Researcher: The target is a type II toxin-antitoxin system HicA family toxin from Streptomyces.

Target sequence: MVGRELKPSEHPKKDVRHVLEKWASQGWVVRKEGHWGKLYCPCEGLCTAIPIAGSPQNEGAHARKVDRLASRCPLPPDAPNRSLTGRARD

Starting antibody Fv: VH: EVQLVESGGGLVQPGGSLRLSCATSGFTLSDAHMSWVRQPPGKALEWLGFILAKKAGSTTEYSASVKGRFSISRDNSQSILYLQMNTLRAEDSATYYCARAKNLRMNYRYWGQGTSVTVSS VL: DIVMTQSPSSLAVSAGEKVTMSCKSSQSLGYGKYAPNYLAWYQQKPGQSPKLLIYWASTRESGVPDRFTGSGSGTDFTLTINGVQAEDLAVYYCKQSFESPTFGGGTKLELK

Modelled complex:
């Protein structure tokens, strides 16, 4: 179904599941879009949305790209577990 | 100032239809995640469905209790959110609220004052 | 659907007392050890619309007095009011948003 929430555990690739779990712990939400899904930030205005491949050619590289892009989001002060992202210390 | 004002409630017969409106101001409706929530007299709150912000594809979801009978839409140019209710039943009698969520986890910071719907023969 | 069970259904206390109320879910409200718990608390005073108090299980909404504290994880959650005041007369609802939102049945707080 287009647009439903996806759980990190539904991703077929281990490296991608791991990075999605990391960002879900900071309040990010994955919804079904395009080839597989999109990872949305916890900001009220949805400042960051990252496409997630279902079958990336290199899952490790894809996971690192997702992590890098998500790390650029200026998380809202009320984001859960901010200290786990390495950015939440501010 | 964010404001939400519901209207369109009233008395309706079982099997009938009713369209509720939620007039919004103080924010851009297309940027917001909006929900309808109802409360039968003296009973708990019940989530009915949402429509997500345009950036999240304006995706709708509905509770099992109303899916197929109710639909959520909005007119972003007029800043009005709608709830179309069809095939109404006695158990649909409630106060109906529109609410704006602060995030995709449906944490509702802003609520309207509600509009009353009574389904009775 | 995730069933949310609140207890007690009602309670009465004197102003200044500490109040705790329980919210239990039929399944865990987090994806795992590191995930936030998708549990919120709402206050509804007589004749009024609900008001968000707590979200992420323990994060207080802006403008909510610090006498309100949310705690718990997994399936067991608690709302605590440290030093109840007259204006706290209300019904308190928990709500999960791990999936399609569902509310608990409410706990009615009365003052003696």
């Amino acid at each position: 179904m287009v647009g439903r929430e996806l759980k990190p555990s539904e991703h077929p690739k281990k490296d991608v599941r791991h990075v999605l779990e990391k960002w879900a712990s900071q309040g990010w939400v994955v919804r079904k879009e395009g080839h597989w899904g999109k990872l949305y930030c916890p900001c009220e205005g949805l400042c960051t949305a990252i496409p997630i491949a279902g079958s990336p050619q290199n899952e490790g590289a894809h996971a690192r790209k997702v992590d890098r892009l998500a790390s650029r989001c200026p998380l809202p002060p009320d984001a859960p577990n901010r200290s786990l992202t390495g950015r939440a210390r501010d | 100032e964010v404001q939400l004002v519901e209207s369109g409630g009233g008395l309706v017969q079982p099997g009938g239809s009713l369209r509720l409106s939620c007039a919004t101001s103080g924010f851009t409706l297309s940027d917001a995640h909006m929900s309808w929530v109802r409360q039968p007299p003296g009973k708990a709150l019940e989530w009915l469905g949402f429509i997500l912000a345009k950036k999240a594809g304006s995706t709708t979801e509905y509770s099992a209790s109303v899916k197929g009978r109710f639909s959520i839409s909005r007119d972003n140019s007029q800043s009005i959110l709608y709830l179309q209710m069809n095939t109404l039943r006695a158990e649909d009698s409630a106060t109906y609220y529109c609410a704006r969520a602060k995030n995709l986890r449906m944490n509702y910071r802003y609520w309207g004052q509600g509009t009353s719907v009574t389904v009775s023969s | 659907d995730i069933v949310m069970t609140q207890s007690p259904s009602s309670l009465a206390v004197s102003a200044g007392e500490k109040v705790t109320m329980s919210c239990k879910s039929s399944q865990s409200l987090g994806y795992g050890k590191y995930a936030p718990n998708y549990l919120a608390w709402y206050q509804q005073k007589p004749g009024q619309s609900p008001k968000l108090l707590i979200y992420w299980a323990s994060t207080r909404e802006s403008g909510v007095p610090d006498r309100f504290t949310g705690s718990g994880s997994g399936t067991d959650f608690t709302l605590t009011i440290n030093g109840v005041q007259a204006e706290d007369l209300a019904v308190y609802y928990c709500k999960q948003s791990f999936e399609s939102p569902t509310f608990g049945g409410g706990t009615k707080l009365e003052l003696k």

Modeller: All structures and binding outcomes here are predictions, with no measured affinities behind them.

Researcher: Numbering each chain sequentially, what do VH A56→F and VH N103→S do?

Modeller: VH A56 rests against target Y40, and VH N103 grazes target P42. Predicted affinity decreases sharply. The model cannot place the antibody reliably, so the cause is unclear, though phenylalanine may be too bulky for alanine's space. The starting design remains the reference.

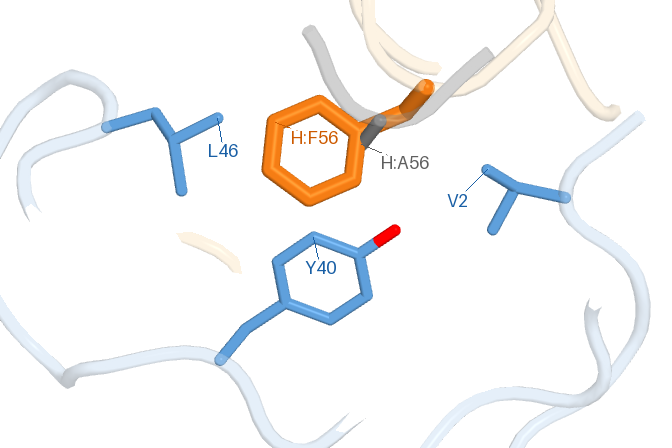
VH A56→F near target V2, Y40 and L46, with the old side chain gray, the new one orange and target residues blue. Each close-up shows one of several predicted models, with close polar atoms joined by dashes; the description keeps to bonds found in a majority of the models.

Researcher: What about VH K102→T with VL Y31→T?

Modeller: VH K102 forms a salt bridge with target D78. VL Y31 hydrogen-bonds to target E5 and lies against K7 and P8. Computed binding goes down steeply, with no dependable structure. Threonine offers neither lysine's charge nor tyrosine's reach, so either loss could matter.

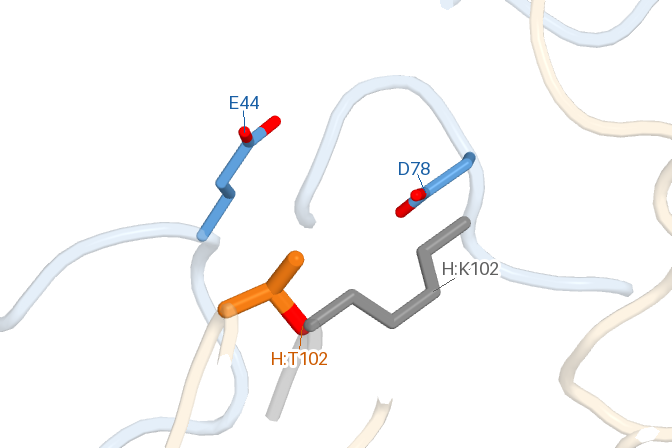
VH K102→T with target E44 and D78.

Researcher: And VH L52→S with VL Y34→P?

Modeller: VH L52 leans on target R31, while the VL Y34 backbone hydrogen-bonds to target N81. This design is far less likely to bind, by the model, and its placement is uncertain. Serine may cover the arginine poorly, and proline may distort CDR-L1.

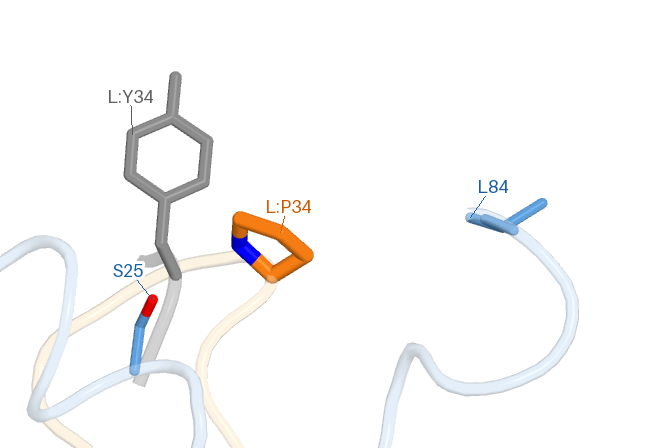
VL Y34→P with target S25 and L84.

Researcher: How do VL A35→D and VL T59→D fare?

Modeller: VL A35 brushes target S25 and N81, and VL T59 brushes target D78. The pair is predicted to diminish binding greatly. No trustworthy complex emerges, but added negative charge near target D78 is one plausible cause.

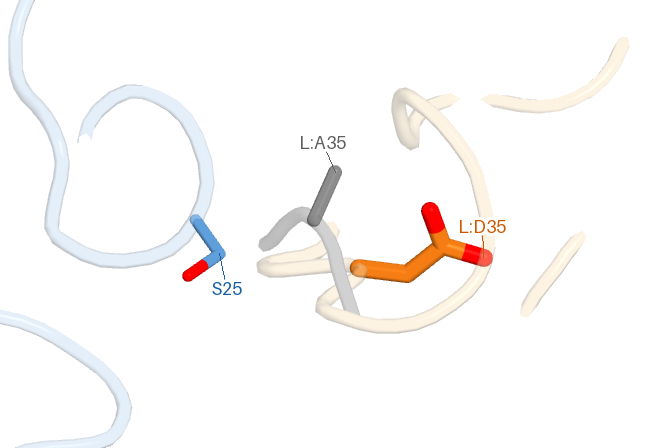
VL A35→D beside target S25.

Researcher: What happens with VH A56→G and VL Y34→F?

Modeller: These alter the residues contacting target Y40 and N81, respectively. Predicted affinity decreases. The glycine only grazes target L46, the phenylalanine only grazes target S25 and N81, and VH K55 loses its hydrogen bond to the target G45 backbone. Removing alanine's methyl may loosen CDR-H2, though either mutation could be responsible.

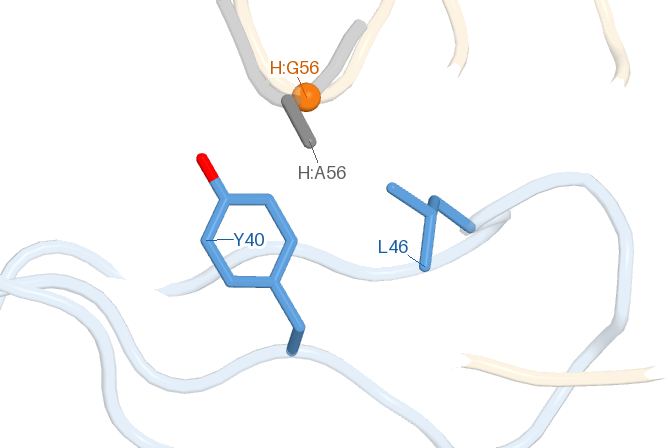
VH A56→G with target Y40 and L46.

Researcher: What of VH L52→Y with VL P36→F?

Modeller: VH L52 meets target R31, and VL P36 sits against target S25 and P80. Computed binding goes down a long way. The model settles on no clear arrangement, so crowding by either new ring is only a guess.

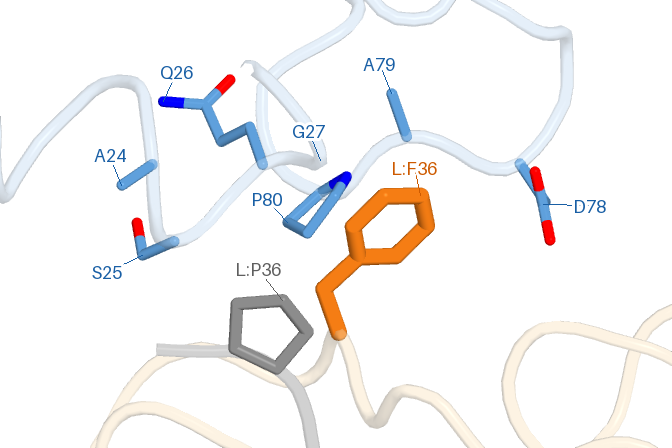
VL P36→F with target A24 to G27 and D78 to P80.

Researcher: And VH D31→M with VL F98→L?

Modeller: VH D31 skims target E44, and VL F98 lies against target K7. Predicted affinity is essentially unchanged. Methionine still skims E44, while leucine leaves K7 and just reaches target E5. Both positions seem peripheral, and neither mutation is kept.

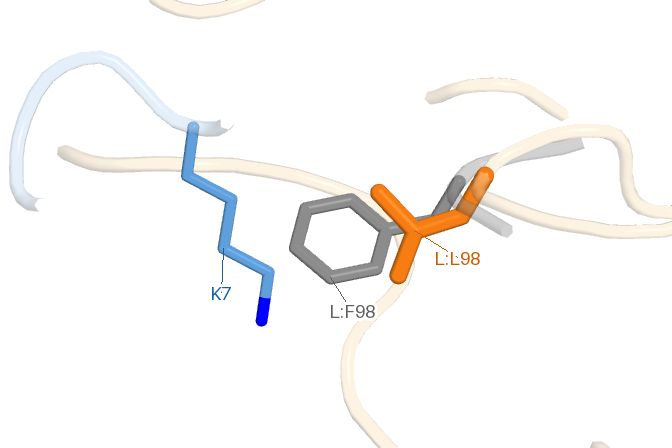
VL F98→L beside target K7.

Researcher: What do VH R105→K and VL P36→V do?

Modeller: VH R105 forms a salt bridge with target E5, and VL P36 touches target S25 and P80. Together they are predicted to boost binding, and this design becomes the reference. Lysine keeps the bridge and adds contact with target V29. Valine nestles against target S25, Q26 and P80, and its backbone hydrogen-bonds to that of S25, plausibly using the amide hydrogen that proline lacks.

Nearby, VL A35, Y38 and W56 gain contact with target S25, G27 and P42, respectively, while the VL Y34 hydrogen bond and VL F98 contact disappear. Neither mutation can take sole credit.

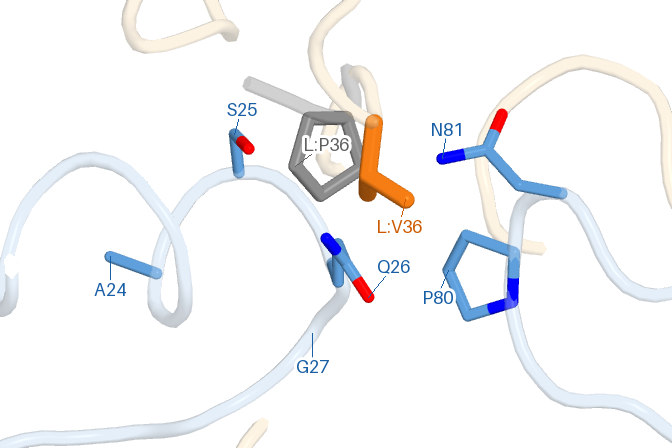
VL P36→V with target A24 to G27, P80 and N81.

Researcher: What about VL Y34→R?

Modeller: VL Y34 now only grazes target N81. Computed binding holds about level. Arginine finds no lasting partner, suggesting this side chain contributes little here. The reference stays.

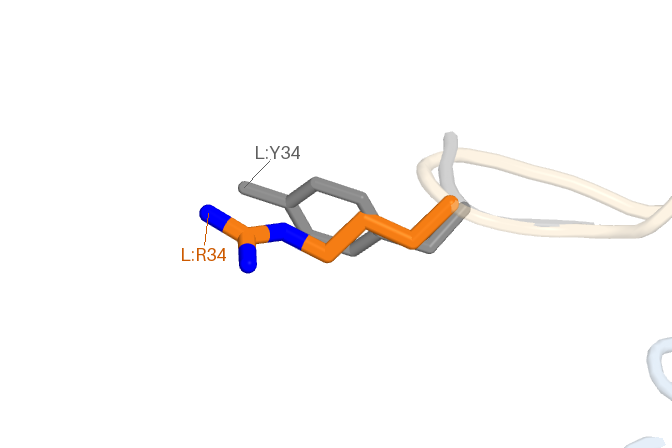
VL Y34→R, with no target residue close enough to draw.

Researcher: And VH L52→D with VH K55→Q?

Modeller: VH L52 rests on target R31. VH K55 hydrogen-bonds to the target G45 backbone and touches L46. Predicted affinity decreases greatly. Glutamine preserves lysine's contacts, and aspartate forms a salt bridge with R31, but VH E61 loses its own bridge to that arginine. The design may merely exchange one bridge for another while sacrificing leucine's nonpolar surface.

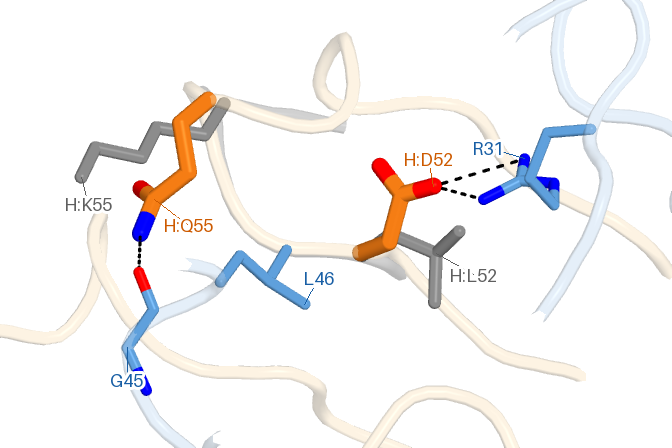
VH K55→Q and VH L52→D with target R31, G45 and L46.

Researcher: How about VH L52→F with VL Y55→S?

Modeller: Besides the leucine on target R31, this changes a framework tyrosine that lies against target D78 and hydrogen-bonds to it. The model finds binding much less likely. Phenylalanine still meets R31, but serine makes no stable contact. VL W56 trades target P42 and A79 for G27, and VL E61 comes near the like-charged D78. Losing the tyrosine may unsettle this patch, though the phenylalanine could contribute.

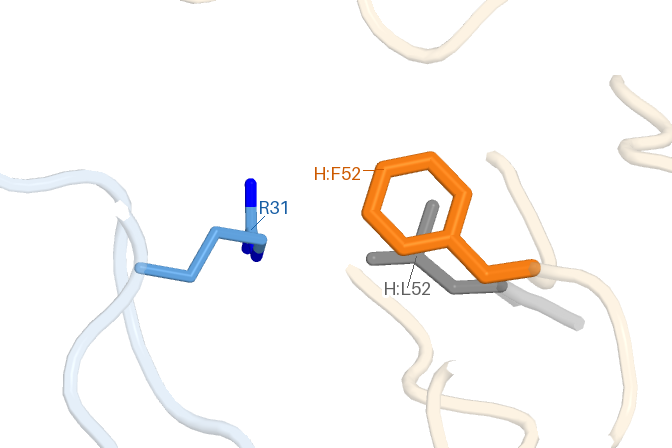
VH L52→F beside target R31.

Researcher: What does VL T59→N do?

Modeller: The threonine is in marginal contact with target D78. Predicted affinity hardly moves. Asparagine gains a hydrogen bond to the D78 backbone, which may only replace one to water. It is not carried forward.

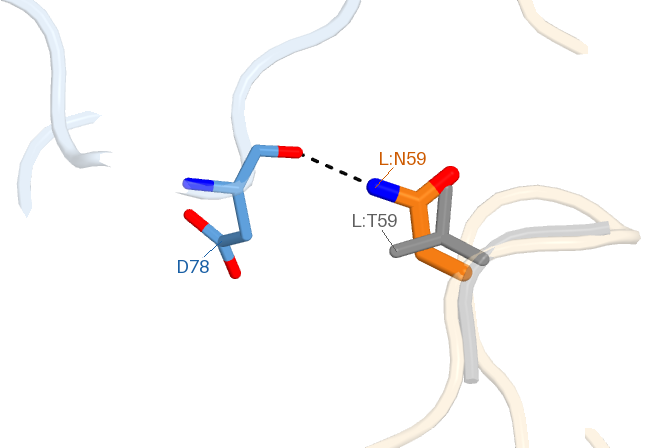
VL T59→N beside target D78.

Researcher: And VH F50→D with VL W56→L?

Modeller: VH F50 brushes target R31, while VL W56 spans target P42, D78, A79 and P80. These mutations are predicted to diminish binding severely. Aspartate finds no steady partner, leucine retains only P80, and VL V36 loses its backbone bond to target S25. Tryptophan's broad face probably suits this proline-rich surface, although a charge replacing VH F50 could also be costly.

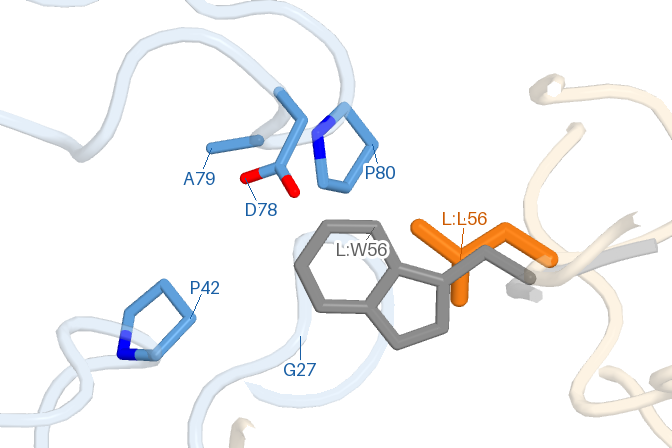
VL W56→L with target G27, P42, D78, A79 and P80.

Researcher: What about VL Q27→D with VL V36→E?

Modeller: VL Q27 has no persistent target contact. VL V36 bonds to the target S25 backbone and touches Q26 and P80. Computed binding goes down. Neither new residue engages the target, and VL A35 and Y38 lose their contacts, although VL Y34 and F98 gain some. Glutamate's charge probably suits valine's snug, uncharged site poorly.

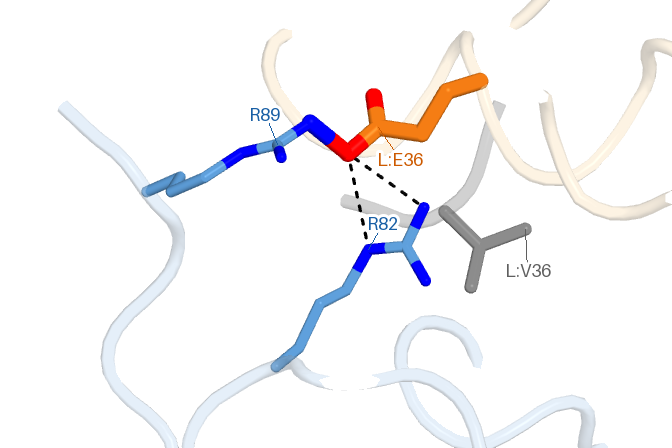
VL V36→E near target R82 and R89, with the old binder overlaid on the new pose.

Researcher: And VL A35→S?

Modeller: The alanine sits against target S25. Predicted affinity increases, making this design the reference. Serine keeps that contact, and VL Y31 gains one with target E21. No new hydrogen bond explains it, but a small polar side chain may help seat CDR-L1 along the target helix.

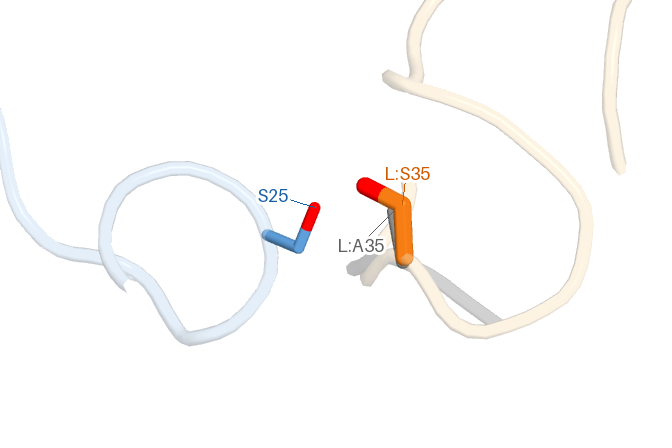
VL A35→S beside target S25.

Researcher: What happens with VH L104→F and VL S35→G?

Modeller: VH L104 fits against target V29, Y40 and L46, and VL S35 against target S25. Computed binding goes down markedly. Phenylalanine keeps leucine's partners and adds target R31. Glycine only skims target S25 and Q26, and VL Y31 shifts from target E21 to S25. The ring may crowd its site, or glycine may slacken CDR-L1.

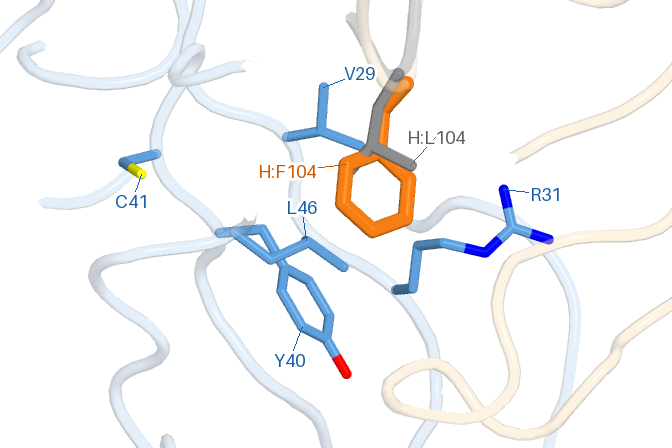
VH L104→F with target V29, R31, Y40, C41 and L46.

Researcher: And VH A53→G with VL P101→I?

Modeller: Neither original residue has a steady target contact. This design is more likely to bind, by the model, and becomes the reference. The replacements have none either, but VH H33 gains a hydrogen bond to the target E44 backbone. The effect is presumably indirect, perhaps through loop shape, and could come from either mutation.

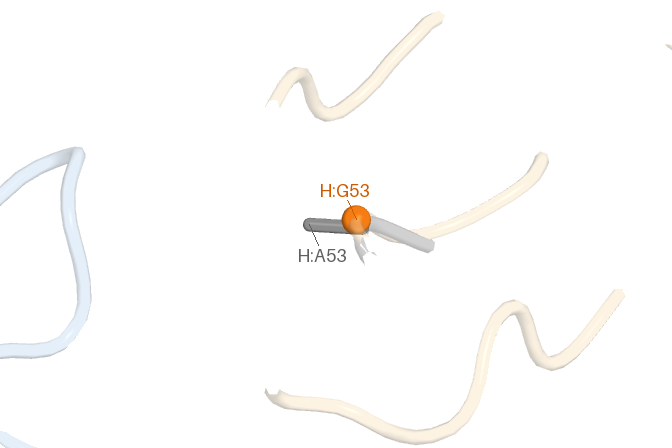
VH A53→G, with no target residue close enough to draw.

Researcher: What about VH K55→Y with VL T59→S?

Modeller: VH K55 bonds to the target G45 backbone and touches L46, while VL T59 grazes target D78. Predicted affinity decreases. Serine still grazes D78. Tyrosine lies against target Y40, G45 and L46 without the hydrogen bond. VH H33 loses its bond to target E44, and both it and VH L104 lose L46, so the ring may be displacing useful neighbours.

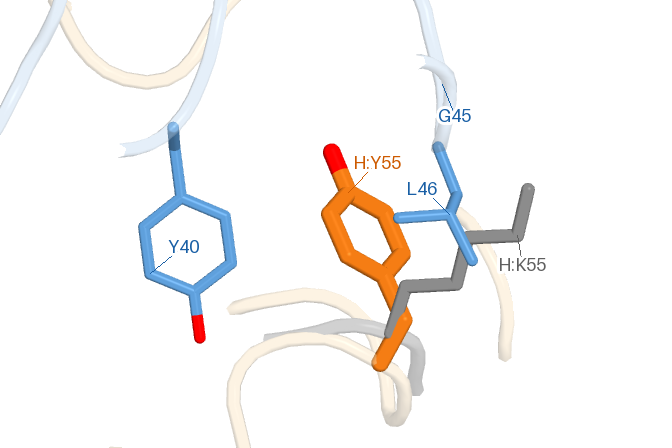
VH K55→Y with target Y40, G45 and L46.

Researcher: Which design is best overall?

Modeller: The one carrying VH A53→G and R105→K with VL A35→S, P36→V and P101→I. Its predicted affinity is far above the starting design's, and its interface is modelled with confidence.

Final sequences: VH: EVQLVESGGGLVQPGGSLRLSCATSGFTLSDAHMSWVRQPPGKALEWLGFILGKKAGSTTEYSASVKGRFSISRDNSQSILYLQMNTLRAEDSATYYCARAKNLKMNYRYWGQGTSVTVSS VL: DIVMTQSPSSLAVSAGEKVTMSCKSSQSLGYGKYSVNYLAWYQQKPGQSPKLLIYWASTRESGVPDRFTGSGSGTDFTLTINGVQAEDLAVYYCKQSFESITFGGGTKLELK

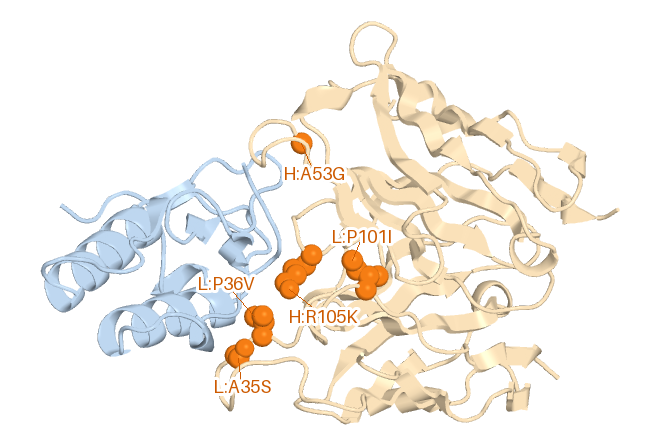
The whole final complex, with the target pale blue, the binder pale orange and side chains that differ from the start as orange spheres.

Researcher: What does this target want from a binder?

Modeller: The predictions favor positive side chains at VH R100, K102 and K105, facing target E44, D78 and E5, and an acid at VH E61 facing target R31. They favor leucines at VH 52, against target R31, and VH 104, against target V29, Y40 and L46. VH H33 and K55 supply hydrogen bonds to the backbone of target E44 and G45, and VH T59 to that of V2.

In VL, they favor a small serine at 35 and a compact valine with a free backbone amide at 36, both against target S25. Aromatics do the rest: VL Y31 and Y38 around the target helix, VL Y55 at target D78, and VL W56 across target P42 and P80.

The predictions argue against bulky rings at VH 55, 56 and 104 or VL 36, acids at VL 35, 36 or 59, replacing VH L52, and shrinking the contacting VL tyrosines or tryptophan. Those warnings come from paired mutations, so each is tentative. An extra contact alone does not reliably raise predicted affinity.